Nanobody design against a Methanohalophilus DNA-directed DNA polymerase

Target sequence, possibly a single domain of the polymerase: MPVLDNLADDVIKKTIKRGVSFRQVTLIVITSDFKTQTRNHTLQRAVAEKEILRSNLDKLLTTFLEENKLAIRRIGVRVAGLQEVSSQTTLASYF

Starting nanobody, numbered sequentially rather than by an antibody scheme: QVQLQESGGGLVQPGGSLRLSCAASGTIFRFYGMGWYRQAPGKERELVASIYSYGRIKYAESVEGRFTISRDNVKNTLYLQMNSLKPEDTAMYYCRDLMTSSWGQGTQVTVSS

Modelled complex:
């Protein structure tokens, strides 16, 4: 769980620095057999909020663990579907 | 798809307590994270407390120690127990599903000085 907090913090810092929001969240998992697997989720609208990112990561990891019994060597997080915050900030500030 | 209905707001004296509830419903609702936010007149909405799957909980510094977030998994209901209320806690309180970013309609909390 702490590793997801650190990854989410890093991603949020980068999105803020770039002035963007994201619409896709991807969990990247390297399992004990050295294979890379991904799980993703697409939001109905782009966001730049840690709470939303973290909740989606919890879902993606939970789903992965229900489907896969191998040990996890490494976890990564990526975001996509980037939009400029100026248009998203206006919409997000009112909703 | 997801509907959120807050209740339990009202008028209370400083030092008093209230318990807010948020019932989650819809054809496809599953808990991964939910939060309480509040918006005072002329201010932006701010996070008050959040609770995630695996039991992680986060509080805003201004409410830590006074407010307690909890969830009833059977009823799909999110709670916010608010103790030692202060006039600065006066706001519209909103429930939010952090998976879908859906908002409730809000419930007013007013702490009279």
């Amino acid at each position: 769980m702490p590793v997801l907090d650190n990854l989410a913090d890093d991603v949020i810092k980068k999105t803020i620095k770039r002035g963007v929001s994201f619409r896709q969240v991807t969990l990247i998992v390297i399992t004990s057999d050295f294979k890379t697997q991904t799980r993703n989720h697409t939001l109905q609208r782009a966001v730049a909020e840690k709470e939303i990112l973290r909740s989606n990561l919890d879902k993606l990891l939970t789903t992965f663990l229900e489907e896969n019994k191998l040990a996890i060597r490494r976890i990564g997080v990526r975001v996509a579907g980037l939009q400029e915050v100026s248009s998203q900030t206006t919409l997000a500030s009112y909703f | 798809q997801v509907q959120l209905q807050e209740s339990g707001g009202g008028l209370v004296q400083p030092g008093g307590s209230l318990r807010l509830s948020c019932a989650a419903s819809g054809t496809i609702f599953r808990f991964y994270g939910m939060g309480w936010y509040r918006q005072a007149p002329g201010k932006e909405r701010e996070l008050v407390a959040s609770i995630y799957s695996y039991g992680r909980i986060k509080y805003a510094e201004s409410v830590e120690g006074r407010f307690t977030i909890s969830r009833d998994n059977v009823k799909n209901t999110l709670y916010l127990q608010m103790n030692s209320l202060k006039p600065e806690d006066t706001a519209m309180y909103y429930c939010r599903d952090l998976m879908t970013s859906s908002w409730g309609q809000g419930t007013q909390v007013t702490v009279s000085s």

All structures and binding effects described here come from computation, not experiment.

Variant 1. G33→K/Y54→W alters CDR1 and CDR2 of the starting nanobody, which is the first parent (the best design so far). G33 makes a backbone hydrogen bond to the target's S55, and Y54 hydrogen-bonds to the target's T62. The pair is predicted to be damaging and is dropped. No reliable binding geometry emerges. Both swaps add bulk near a target helix, so either could cause crowding.

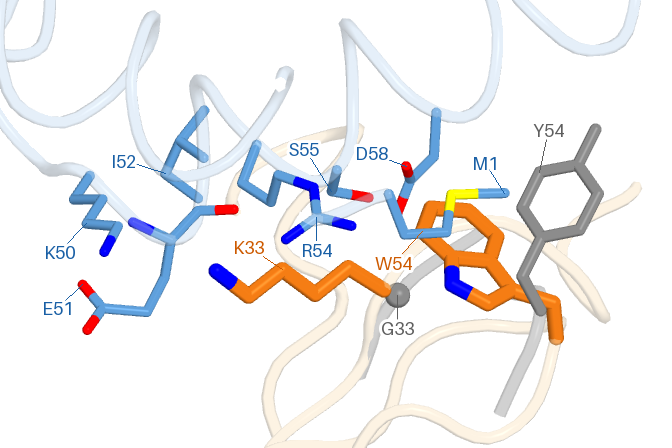
G33→K/Y54→W overlaid on the parent's pose near target E51, R54, S55 and D58, with old side chains gray, new ones orange and target residues blue. Dashes in these pictures mark polar contacts in a single prediction; the text goes by what most predictions agree on, which may be fewer bonds.

Variant 2. G33→S/R96→H changes the same glycine along with a CDR3 arginine, which forms a salt bridge with target E49, rests against I52 and lies near the like-charged R45. The prediction is again damaging, and the nanobody's placement is uncertain. Histidine is shorter than arginine and mostly uncharged, so it probably cannot keep the salt bridge, though the serine may share the blame.

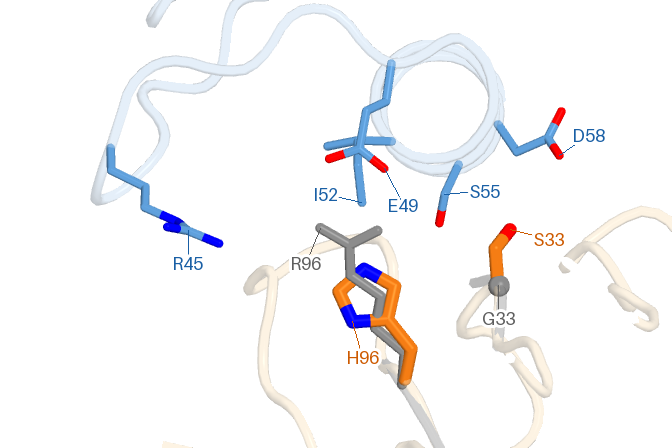
G33→S/R96→H overlaid on the parent's pose, with target R45, E49, I52 and S55.

Variant 3. M99→E replaces a CDR3 methionine that lies against target H41, N56 and K59 and makes a backbone hydrogen bond to N56. This swap is predicted to be damaging, with no dependable model of the complex. Although K59 offers an opposite charge, it may not repay the cost of partly burying a carboxylate.

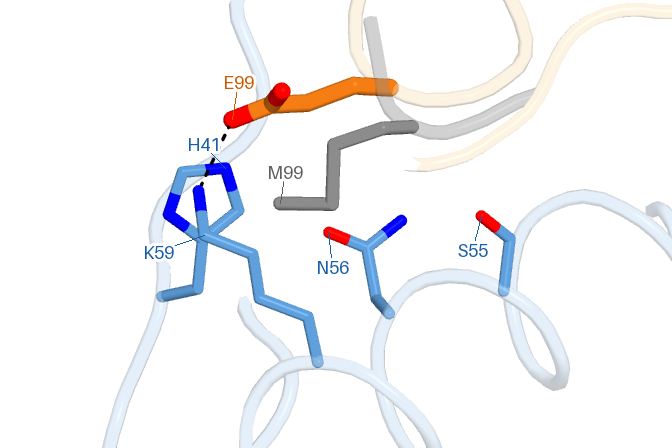
M99→E beside target H41, S55, N56 and K59.

Variant 4. L98→W enlarges the neighboring CDR3 residue, which sits against the target's helical E51 and I52. The model rates the swap as damaging and cannot place the nanobody with confidence. A rigid indole ring probably fits poorly where leucine meets the helix.

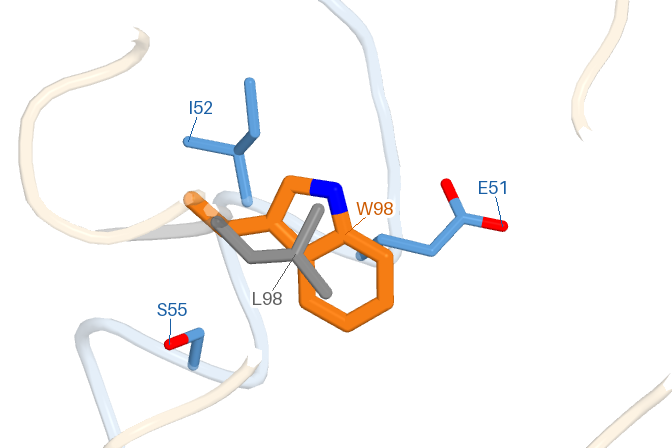
L98→W beside target E51, I52 and S55.

Variant 5. M99→A/S101→R makes two changes in CDR3, where M99 contacts target H41, N56 and K59, and S101 only brushes R45, V47 and I52. Together they are predicted to be damaging, so the starting design remains the parent. The binding mode is unresolved. Alanine gives up most of methionine's contact surface and the arginine could repel target R45, but the two effects cannot be separated.

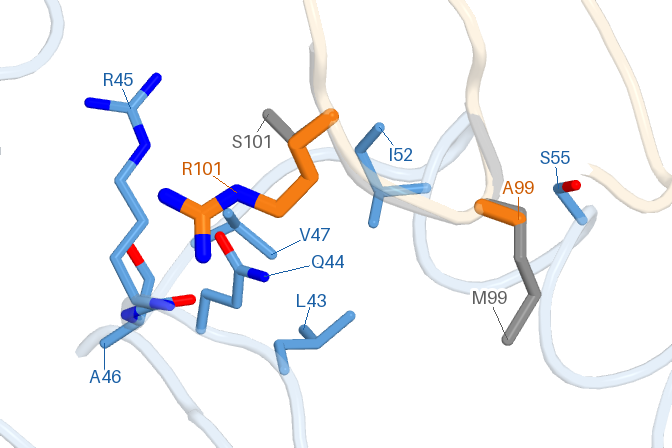
M99→A/S101→R overlaid on the parent's pose, with target L43, R45, V47, I52 and S55.

Variant 6. M99→T puts a short, branched side chain in place of the methionine that reaches target H41, N56 and K59. It is predicted to be strongly advantageous and becomes the parent. T99 keeps the backbone hydrogen bond to N56 and adds both backbone and side-chain hydrogen bonds to S55. The nanobody's Y32 also gains contact with target T62. A compact, neutral hydroxyl group seems to suit this polar stretch of helix better than a long, flexible chain.

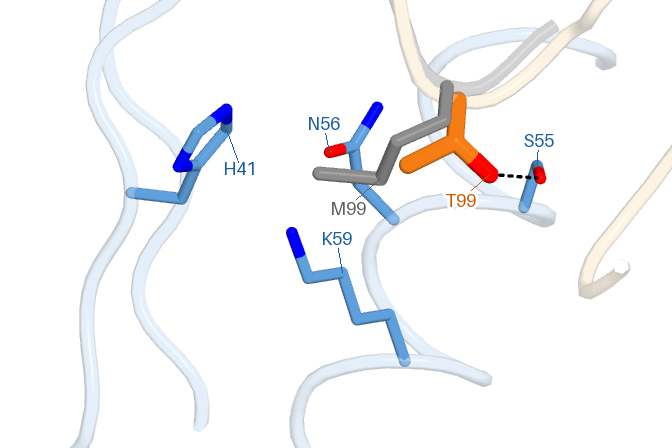
M99→T with target H41, S55, N56 and K59.

Variant 7. Y32→D replaces a CDR1 tyrosine lying across target D58, K59 and T62. The swap is predicted to be tolerated, with essentially no change, and is not kept. D32 forms a salt bridge with K59, while the nanobody's F31 picks up contact with T62. These gains appear to offset the lost ring without improving on it.

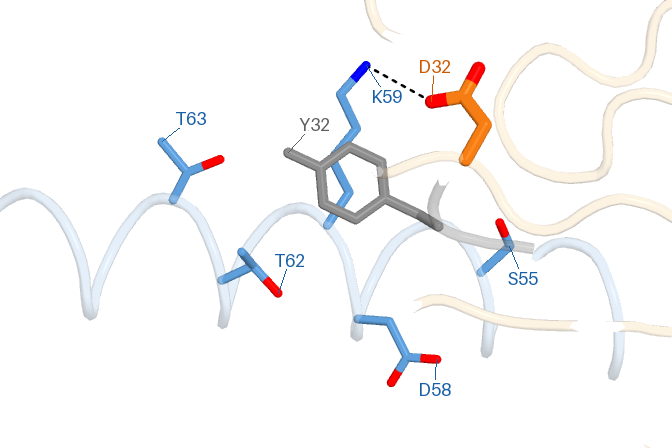
Y32→D facing target D58, K59 and T62.

Variant 8. Y52→R changes a CDR2 tyrosine that covers target E51, R54 and S55. The computed effect is severely damaging, and no trustworthy pose remains. Arginine might pair with E51, but it also brings positive charge toward the target's R54 and removes a flat aromatic surface, which together probably cost more.

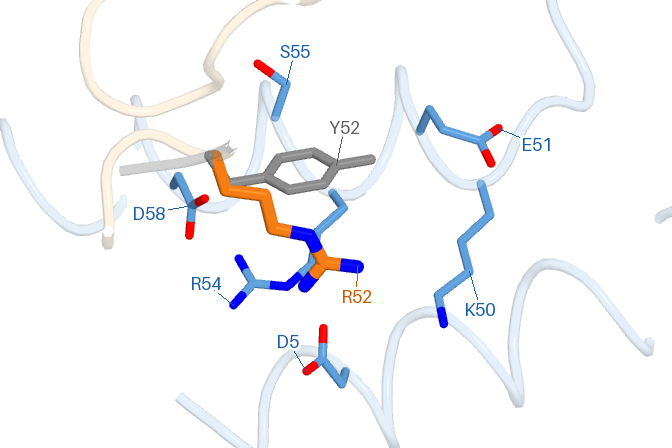
Y52→R overlaid on the parent's pose near target K50, E51, R54 and S55.

Variant 9. Y54→F/R96→S removes a hydroxyl from CDR2 and a charge from CDR3. In this parent, Y54 only grazes target T62, while R96 pairs with E49 and touches I52. The combination is predicted to be highly advantageous and is carried forward. F54 nestles against target M1, D58, L61 and L65, with backbone hydrogen bonds to M1 and D58, and the nanobody's S53 gains a backbone hydrogen bond to D58. S96 has no lasting target contact, and L98 loses touch with I52. Burial of the ring in a largely hydrophobic patch is the likely source of the gain, although this variant alone cannot establish that.

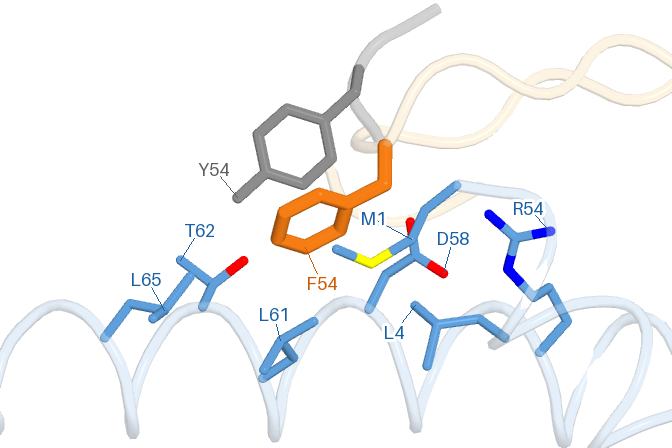
Y54→F, with the earlier nanobody overlaid on the variant's pose, among target M1, L4, D58, L61, T62 and L65.

Variant 10. Y32→D/L98→Y changes the tyrosine on target D58, K59 and T62 and the leucine that now contacts only E51. A heavily damaging effect is predicted, with no well-defined complex. Y32→D was neutral in an earlier parent and a large ring at 98 has already fared poorly, so suspicion falls on L98→Y, though it is not tested alone.

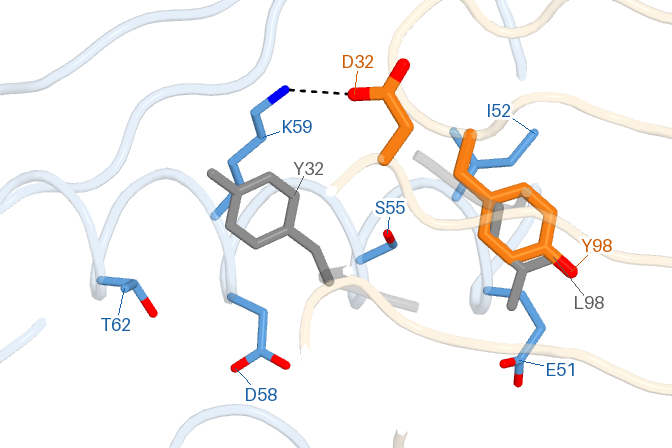
Y32→D/L98→Y with target E51, I52, D58, K59 and T62.

Variant 11. T99→W replaces the threonine that hydrogen-bonds to target S55 and N56. This is predicted to be severely damaging, and the model finds no convincing arrangement. Tryptophan lacks the hydroxyl that engages S55, and its bulk may also disturb the backbone's approach to the helix.

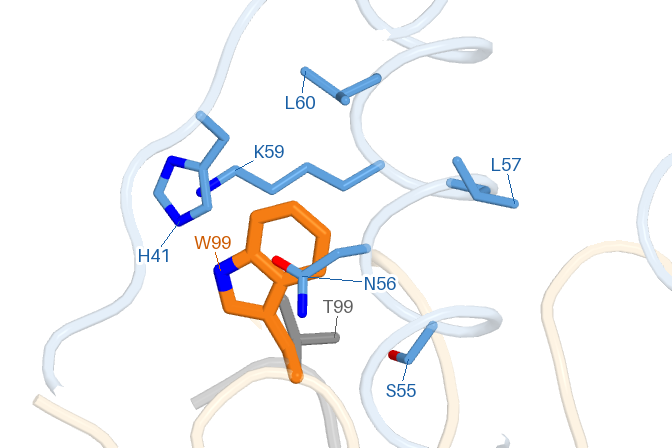
T99→W overlaid on the parent's pose near target H41, S55, N56, K59 and L60.

Variant 12. L98→R puts a positive charge in place of the leucine resting on target E51. In the prediction, the swap is highly damaging. The pose is too uncertain to show whether a salt bridge forms. Leucine presumably uses the nonpolar stem of E51, so a nearby acid does not necessarily call for a basic partner.

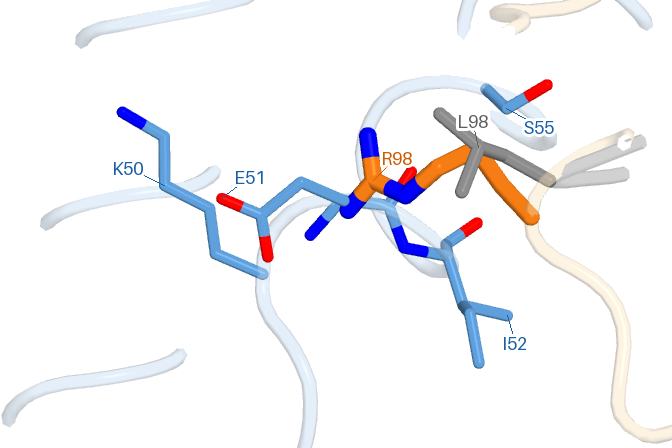
L98→R overlaid on the parent's pose, with target K50, E51, I52 and S55.

Variant 13. S96→R returns the original arginine to a position where serine makes no steady contact with the target. The swap is predicted to be advantageous and gives the new parent. The salt bridge to E49, in a target loop, reappears, and the nanobody's L98 regains contact with I52. The arginine may therefore both anchor and position CDR3. This result also assigns the gain in variant 9 to Y54→F, which evidently outweighed the loss of R96.

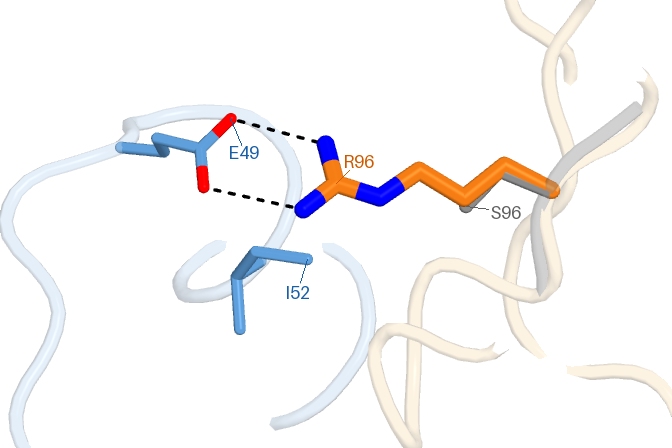
S96→R with target E49 and I52.

Variant 14. L98→H changes the leucine that once again touches both target E51 and I52. Its predicted effect is strongly damaging. The nanobody shifts to a different pose, leaving H98 with only a glancing contact to target L65. A polar ring apparently cannot stand in for leucine's aliphatic fit.

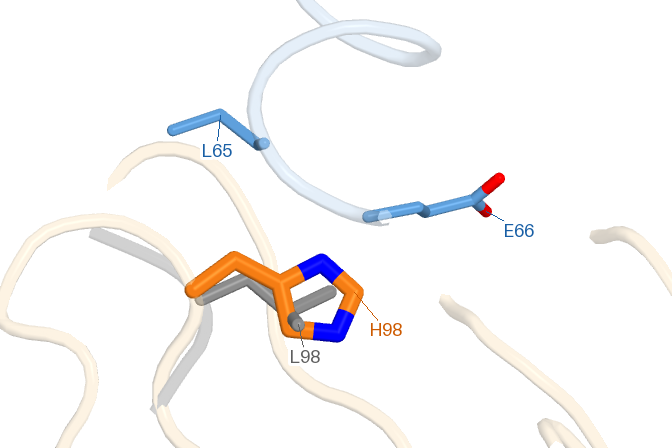
L98→H, with the parent overlaid on the variant's pose, near target L65 and E66.

Variant 15. S101→V makes a CDR3 serine hydrophobic where it lightly touches target I52. The swap is predicted to be damaging. V101 does make firmer contact with I52, but the nanobody's F54 loses contact with L65 at the far end of the site. A local gain may come at the expense of the overall seating, although the contacts do not show how the two changes are linked.

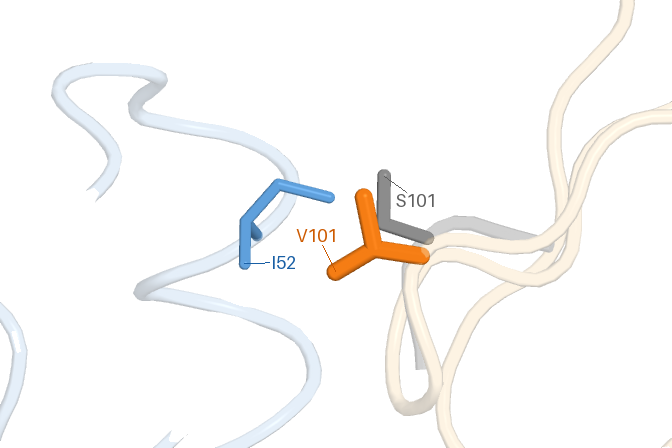
S101→V next to target I52.

Variant 16. T99→W/S101→L enlarges both the threonine bonded to target S55 and N56 and the serine at the edge of I52. The pair is predicted to be damaging. W99 lies against target H41, N56, K59 and L60 and makes a backbone hydrogen bond to H41, while L101 meets L43, R45 and I52. Elsewhere, the nanobody's Y37 gains a hydrogen bond to E49, its F54 touches T62 and its K58 touches E51. However, the bonds from position 99 to S55 and N56 disappear, as do the backbone bonds from G33 to S55 and from S53 to D58, and Y32 leaves D58. Tryptophan can thus be accommodated here, but the added surface seems a poor trade for the hydrogen bonds along the helix.

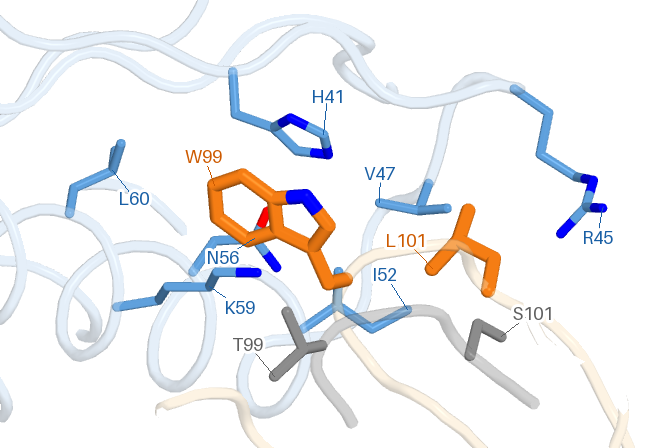
T99→W/S101→L among target H41, R45, I52, N56, K59 and L60.

Variant 17. R30→L/L98→H changes a CDR1 arginine that forms a salt bridge with target E66, together with the leucine on E51 and I52. The combination is predicted to be severely damaging and yields no credible pose. L98→H was already very costly alone, so this says little about the value of R30.

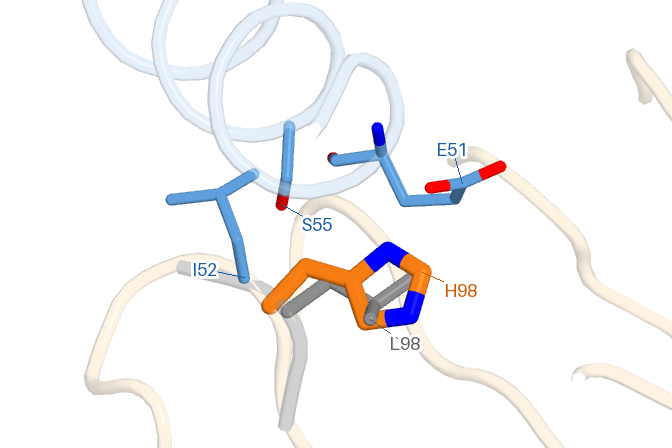
L98→H overlaid on the parent's pose, with target E51, I52 and S55.

The best design overall is variant 13, which differs from the start only by Y54→F/M99→T. It is predicted to bind far better than the starting nanobody, and its interface is modelled with confidence.

Final sequence: QVQLQESGGGLVQPGGSLRLSCAASGTIFRFYGMGWYRQAPGKERELVASIYSFGRIKYAESVEGRFTISRDNVKNTLYLQMNSLKPEDTAMYYCRDLTTSSWGQGTQVTVSS

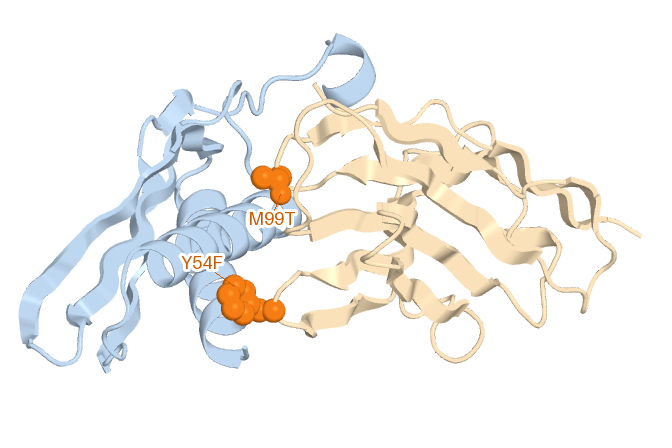
The whole final complex, with the target pale blue, the nanobody pale orange and the side chains that differ from the start as orange spheres.

The predictions favor a binder that follows the target helix from K50 to E66 and keeps hydrogen bonds to S55, N56 and D58. On the nanobody, that means a small, neutral hydroxyl side chain at 99, as threonine provides, supported by backbone bonds from G33 and S53. Position 54 favors phenylalanine, a nonpolar ring for the patch formed by target M1, L61 and L65. Position 98 favors leucine against E51 and I52, position 52 keeps its tyrosine over target R54 and S55, and position 96 favors arginine to reach E49.

Position 32 is more flexible, accepting either tyrosine against the helix or aspartate paired with target K59. The nanobody's R30 and R56 form modelled salt bridges with target E66 and D5, and its framework L47 rests on E51, but their individual contributions are untested.

The predictions argue against aromatic or charged replacements at 98, glutamate or tryptophan at 99, and arginine at 52. Glycine at 33 and serine at 101 are the safer choices, although larger residues at 33 were tried only alongside other swaps. Extra contacts around the edge of the site are not favored when they cost the central hydrogen bonds or loosen the seating of F54.